The starting design is a 67-residue minibinder that lays two helices against the bacterial UPF0311 protein H681_06935. All structures and binding effects described here come from computer modelling, not from experiment.

Target sequence: MKLEPLMTMSVKASVPLEIGRVPHGQRLISAAGGGTFQGRRLSGDVLPGGGDWILVDNDGGWHLEVRLVLRTDDGARILMQHNGLLVANPRVITAVSRGESTEYGDTYFMIQPRFEVGDERYRWLNHLLAVGEGRLGPGWVEYRLYSLANGVSDESP

Starting binder: MSEKEKYAEDLEEIAEAAIEGLRNGMPRSEAILFFKLGYSYYIRRTGSTDPERYERLMEKLERAKRR

Here is the predicted structure of the unmutated complex.
């Protein structure tokens, strides 16, 4: 198995709405305000109207459940759905509070996207699994996404 | 320094960062959210609520002026 670059994406995130304490932690809902994506095989805009149904668990994990619509430069619409895990630590919390951004690897921030698309030009997205890593800034999130492909990695376990 | 003291210092810094964010234009609800998430982290790491520290820091944050 090997990772192949798929795209980099930037998404604006609104101030979360607090639902409050629920049986499994704190429930937050954040609206996605749009964005952009860029890759070798596709590029375009993230449309506004998506969101993140965030659950902050009792151990400091942020469980992300996101739905976004992507619009390619050539007019295709793609549904992106991902779950993810962000382990927020004091360094990350203080950085974003101060209007600073994080770098990839500053904390554990990983996502598992899936795609749905009807447009023939992009139907290959319906049958792949992907992973990604993220970083945060004030009012935005950035992801680097990779598809999982068949093959042998040079770095064996 | 004990693990509990380290986490208490982290919580103090999180509160100061939230106040700084507020003063730099962050919405108050967001600043309070970040503080509450830092407090949840503190509880999980220490096993302690420390309600006097929470009330002091929350009151300080709630009284701070937004720019």
């Amino acid at each position: 198995m090997k990772l192949e670059p798929l795209m980099t994406m930037s998404v604006k995130a609104s101030v979360p709405l607090e639902i409050g304490r629920v049986p499994h932690g704190q429930r937050l809902i954040s609206a996605a305000g749009g964005g952009t994506f860029q890759g070798r095989r596709l590029s375009g805009d993230v449309l506004p109207g998506g969101g993140d149904w965030i659950l902050v668990d009792n151990d400091g994990g942020w469980h992300l459940e996101v739905r976004l619509v992507l619009r390619t430069d050539d007019g295709a619409r793609i549904l992106m759905q991902h779950n993810g895990l962000l382990v927020a630590n004091p360094r990350v919390i203080t950085a974003v509070s101060r209007g600073e951004s994080t770098e990839y690897g500053d904390t554990y921030f990983m996502i598992q996207p899936r795609f749905e698309v009807g447009d023939e030009r992009y139907r290959w997205l319906n049958h792949l699994l992907a992973v990604g890593e993220g970083r945060l800034g004030p009012g935005w999130v950035e992801y680097r996404l990779y598809s999982l492909a068949n093959g042998v990695s040079d770095e064996s376990p | 320094m004990s693990e509990k003291e380290k986490y208490a210092e982290d919580l103090e810094e999180i509160a100061e960062a939230a106040i700084e964010g507020l003063r730099n234009g962050m919405p108050r609800s967001e600043a309070i959210l970040f503080f509450k998430l830092g407090y949840s982290y503190y509880i999980r790491r220490t096993g302690s609520t420390d309600p006097e520290r929470y009330e002091r820091l929350m009151e300080k944050l709630e009284r701070a002026k937004r720019r």

The binder's first helix lies along a target helix: D10, I14 and A17 rest against the target's P90, I93, T94 and R98, while the binder's E13 and E20 form salt bridges with R98. The second helix spans neighboring strands and loops, with L33 on the target's P16, E18 and L28, and L37 on its V56 and W62. This design is the first baseline, and any candidate that improves on the baseline replaces it.

## Candidate 1

Together, G21N, K36H and R44S are predicted to bind much worse. The binder's K36 forms a salt bridge with target E18, and its R44 hydrogen-bonds to the backbone of target N58. Shorter side chains may reach neither partner, while asparagine adds bulk near target S97. The variant has no reliable pose, so these explanations are tentative.

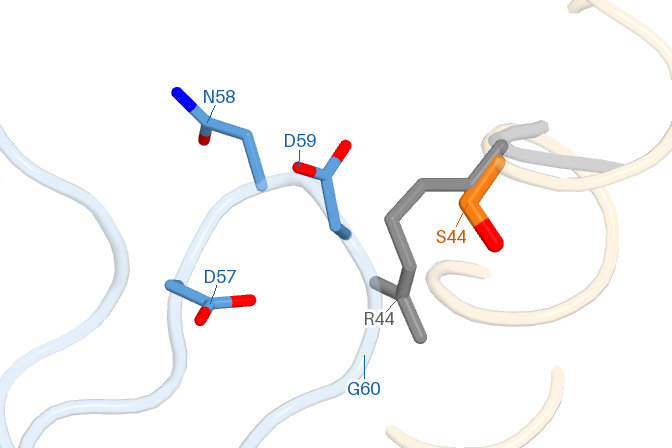
R44S overlaid on the baseline pose near target D57 to G60, with the old side chain gray, the new one orange and target residues blue. Dashes in these pictures mark polar contacts in a single prediction; a bond that most other predictions lack is treated as absent in the text.

## Candidate 2

The combination of D10T, E30S and G38T is computed to be strongly unfavorable, and the model cannot place it with confidence. In the baseline, binder D10 rests on target P90 and binder E30 on target V15. The glycine at position 38 just brushes target I93, so a branched threonine might crowd that spot.

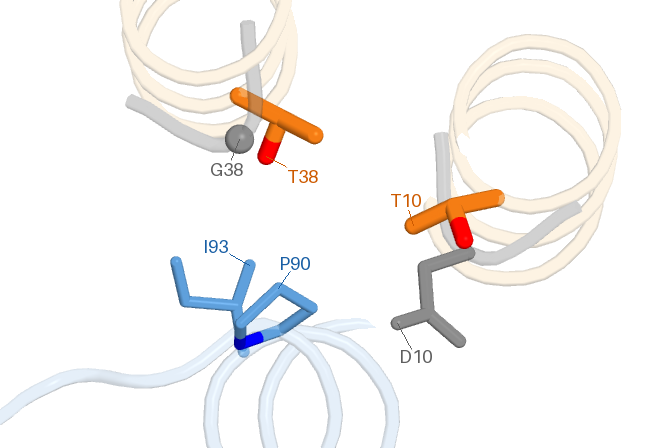
D10T and G38T beside target P90 and I93.

## Candidate 3

With M26L and L33I, the binder is predicted to bind worse. Leucine 26 keeps methionine's contact with target S97, but isoleucine 33 retains only target P16, giving up E18 and L28. The salt bridge from binder E13 to target R98 also disappears. Isoleucine branches closer to the backbone than leucine and may cover this patch less well.

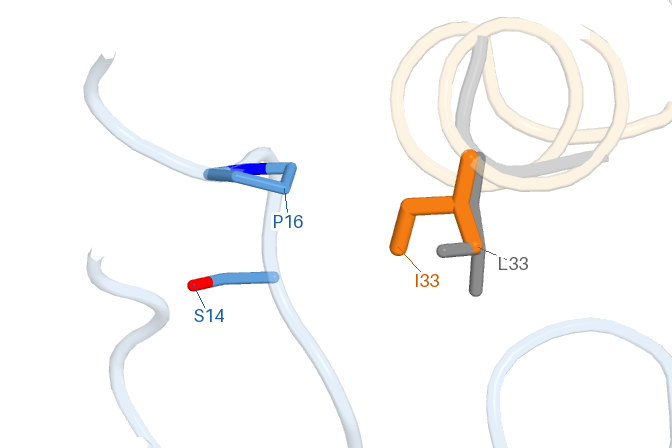
L33I near target S14 and P16, with the old binder overlaid on the new pose.

## Candidate 4

I14Y and E20Y give a candidate predicted to bind far worse. No dependable pose emerges, but the baseline suggests two problems. A tyrosine ring may be too large for the binder's position 14, against target P90 and I93, and tyrosine 20 lacks the charge that pairs with target R98.

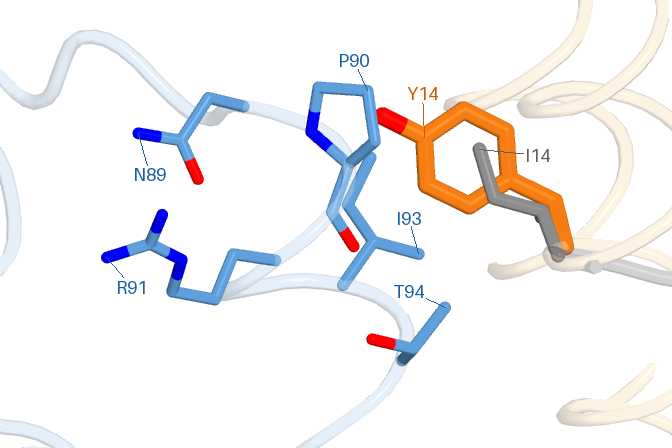
I14Y overlaid on the baseline pose near target P90, I93 and T94.

## Candidate 5

A18L, G21A and R44A are computed to be highly unfavorable as a set, leaving the binder's placement uncertain. Two of them enlarge small binder residues that graze target S97. The third removes the arginine that lies along target N58 and D59, and alanine cannot replace its side-chain hydrogen bond. Any of these could contribute.

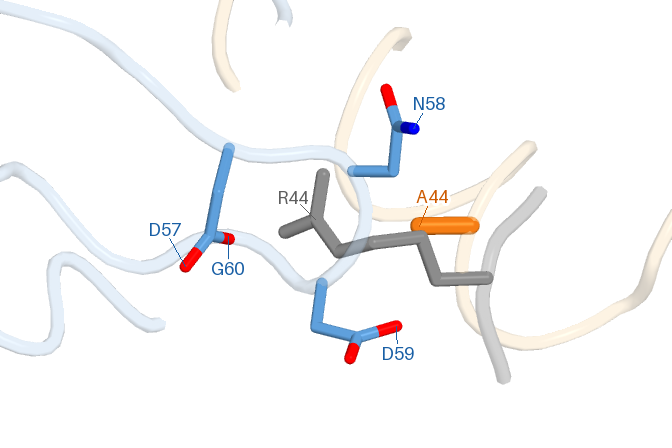
R44A beside the target segment from D57 to G60.

## Candidate 6

The pair I14Q and L33D is predicted to bind much worse, with no trustworthy pose. Both put polar groups where the binder has hydrophobic packing. Glutamine probably suits target P90 and I93 poorly, while aspartate would bring a negative charge close to target E18 and the nonpolar L28.

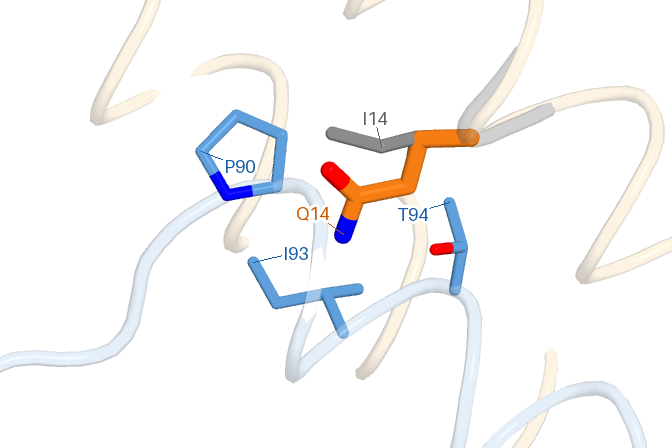
I14Q overlaid on the baseline pose near target P90, I93 and T94.

## Candidate 7

Combining E13D with E20F is computed to be very unfavorable. Both original glutamates form salt bridges with target R98. Aspartate keeps the charge on a shorter arm, and phenylalanine drops it altogether. Losing that pairing is a plausible cause, although the variant's pose is too uncertain to confirm it.

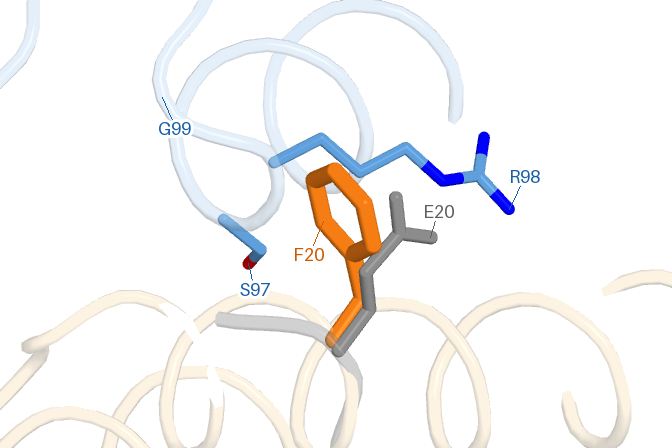
E20F overlaid on the baseline pose near target S97, R98 and G99.

## Candidate 8

E30L, L33I and L37S together are predicted to bind much better, and they become the baseline. The contacts of the second helix rearrange. Leucine 30 lightly touches the target's V15, P16, E18 and L28, isoleucine 33 moves onto its Q26, V56 and W62, and serine 37 trades leucine's packing for a hydrogen bond to W62.

Elsewhere, binder S29 gains a hydrogen bond to target E18 as binder K36 loses its salt bridge, and binder F34 leaves target S97 for W62 and I93. The smaller residue at 37 may let the helix settle differently. L33I also appears in the unfavorable candidate 3, so its value may depend on its neighbors.

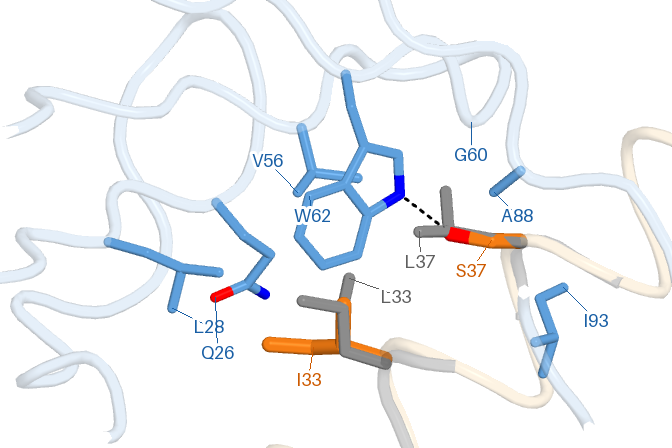
L33I and L37S near target Q26, V56 and W62, with the old binder overlaid on the new pose.

## Candidate 9

Adding I14M and S29M is computed to be unfavorable. Methionine 14 covers target P90 and I93 as isoleucine does. Methionine 29 still touches target E18 but has no hydroxyl to bond with it, which may explain the decline. Binder I33 also loses target Q26, and a new hydrogen bond from binder S40 to the backbone of target N58 apparently does not compensate.

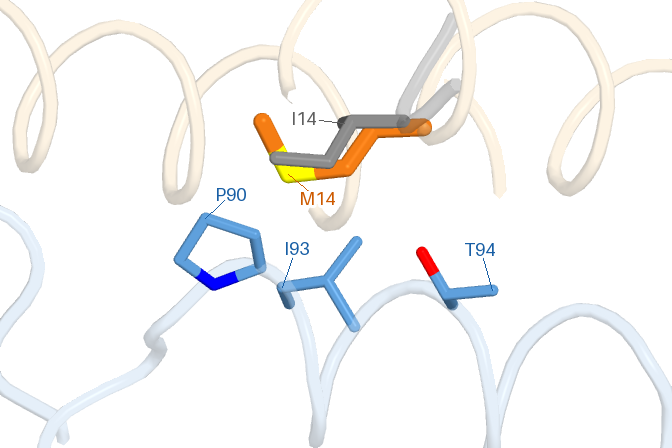
I14M beside target P90, I93 and T94.

## Candidate 10

The candidate carrying I14V, F34L and S40A is predicted to bind better, so all three are kept. Valine 14 holds target P90 and I93 with less bulk. Leucine 34 stays on target W62 but releases I93 and V96, and binder M26 picks up V96. Alanine 40 packs against target D59, which serine only grazes. Smaller side chains may allow a snugger fit, though no single substitution can be credited.

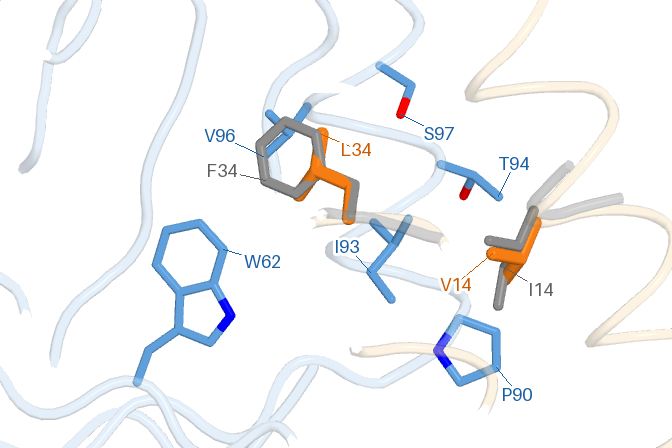
F34L and I14V among target W62, P90, I93 and V96.

## Candidate 11

V14I, A40V and R44I are computed to be strongly unfavorable. Isoleucine 14 restores an earlier residue without changing its partners, and valine 40 extends from target D59 to G60. Isoleucine 44 touches D59 but cannot make arginine's hydrogen bond, which in this baseline goes to the D59 backbone. That loss may matter, as may placing two beta-branched residues in a helix.

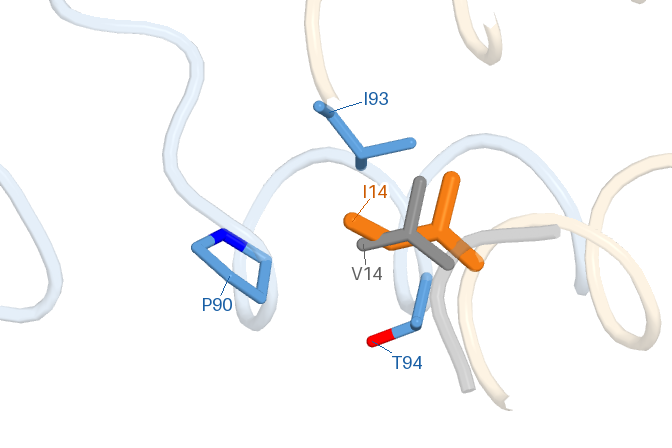
V14I beside target P90, I93 and T94.

## Candidate 12

A18L, L30I and L34I leave predicted binding essentially unchanged, and the baseline stays. Leucine 18 reaches target I93, isoleucine 30 settles against target E18, and isoleucine 34 adds I93 to its contact with target W62. Meanwhile, binder I33 loses W62 and binder M26 shifts from target V96 to S97. Gains and losses may simply cancel.

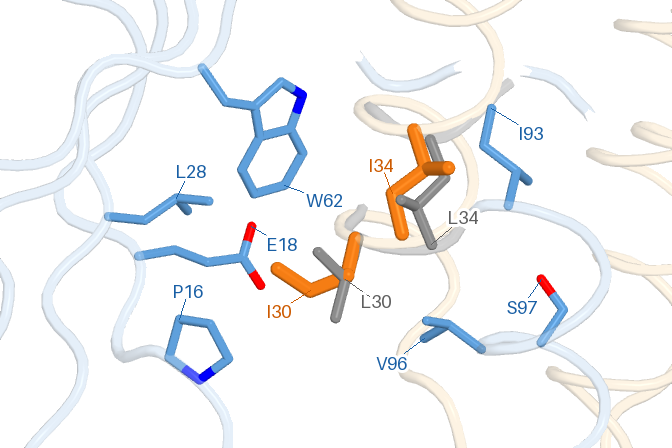
L34I and L30I near target P16, E18, W62 and I93.

## Candidate 13

With A18Q, S37Y and A40K, the design is predicted to bind far worse. Glutamine 18 gains a hydrogen bond to target S97, but tyrosine 37 gives up serine's bond to target W62 and instead packs on V56 and W62. Lysine 40 lands near target R21, where the like charges probably repel. Binder S29 also loses its bond to target E18.

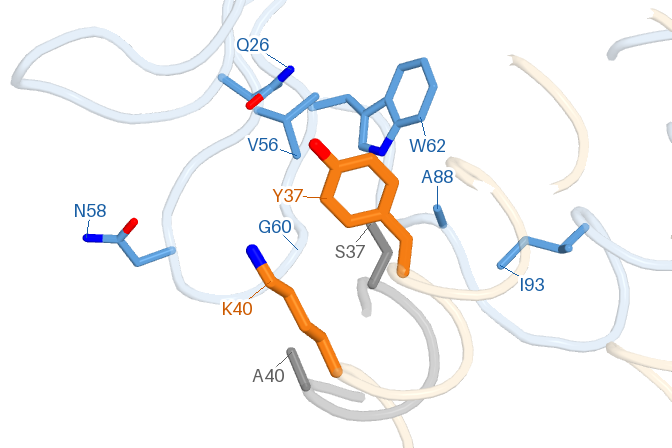
S37Y and A40K near target V56, N58, G60 and W62.

## Candidate 14

A18Y, S29K and A40M are computed to be very unfavorable, and no convincing pose results. Each replaces a small binder residue with a large one, facing target S97, E18 and D59 respectively. Lysine could in principle pair with E18, but the added bulk may keep the helices from seating.

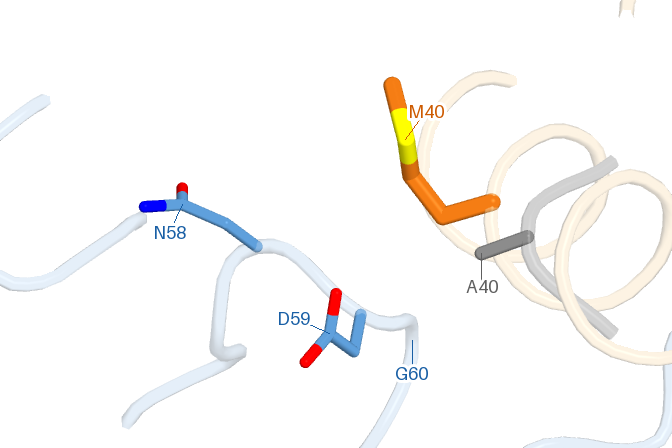
A40M beside target N58, D59 and G60.

## Candidate 15

The substitutions L22I and S37Q are predicted to bind better and form the new baseline. Glutamine 37 keeps the hydrogen bond to target W62, adds one to the backbone of target D57, and packs on target V56 and G60. Its longer arm and amide tip seem well suited to this partly polar site.

Binder L30 now rests on target P16 and E18, while binder I33 leaves target V56 and W62. Binder position 22 makes no lasting target contact with either side chain, so glutamine is the likelier contributor, though it is not tested alone.

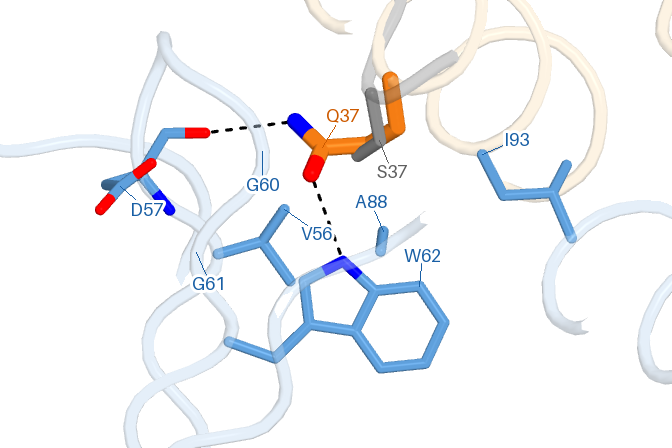
S37Q among target V56, D57, G60 and W62.

## Candidate 16

S29A with L34I is predicted to bind much worse. Alanine cannot make serine's hydrogen bond to target E18. In this baseline, binder L34 spans target W62, I93, V96 and S97, whereas isoleucine keeps only I93. Binder L30 also loses target P16 and E18. L34I is tolerated in candidate 12, which suggests that the cost comes from S29A or from the changed surroundings.

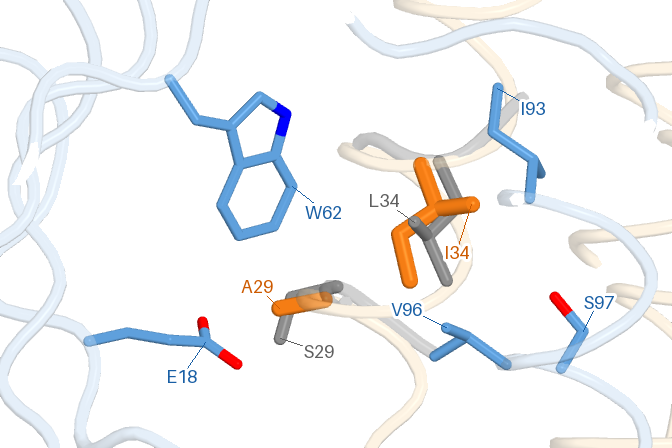
L34I and S29A near target E18, W62, I93 and V96.

## The final design

Candidate 15 is the best design overall. It has a confidently modelled interface and is predicted to bind much better than the start, from which it differs by I14V, L22I, E30L, L33I, F34L, L37Q and S40A.

Final binder: MSEKEKYAEDLEEVAEAAIEGIRNGMPRSLAIILFKQGYAYYIRRTGSTDPERYERLMEKLERAKRR

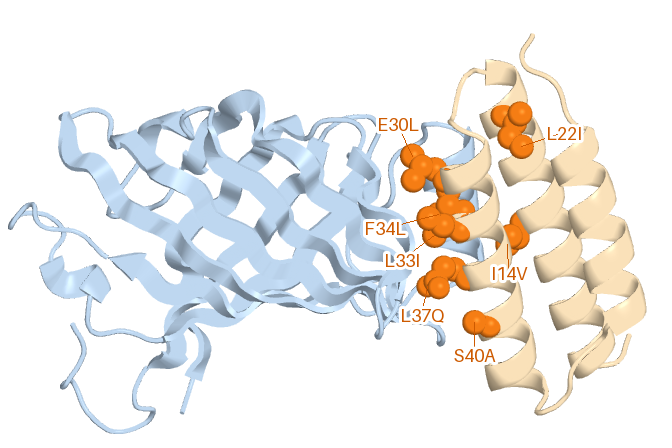
The final complex, with the target pale blue, the binder pale orange and side chains that differ from the start as orange spheres.

## What this target wants

Along the target's helix, the predictions favor a compact hydrophobic residue at binder position 14 against P90 and I93, with glutamates at 13 and 20 to pair with R98. On the binder's second helix, they favor aliphatic side chains at 30, 33 and 34: leucine over the target's P16, E18 and L28, isoleucine on its Q26, and leucine between its W62 and its helix.

Hydrogen bonds frame this packing. The preferred binder residues are serine 29 for target E18, glutamine 37 for target W62 and the D57 backbone, and arginine 44 for the backbone of target D59 and A88. Position 40 does best as a small alanine.

The predictions disfavor candidates that replace binder S29 or R44, disturb the glutamates, put aromatic or polar groups at 14, place a negative charge at 33, or add bulk or positive charge at 40. Because every substitution is tested alongside others, these preferences are inferences, strongest where a pattern recurs across candidates.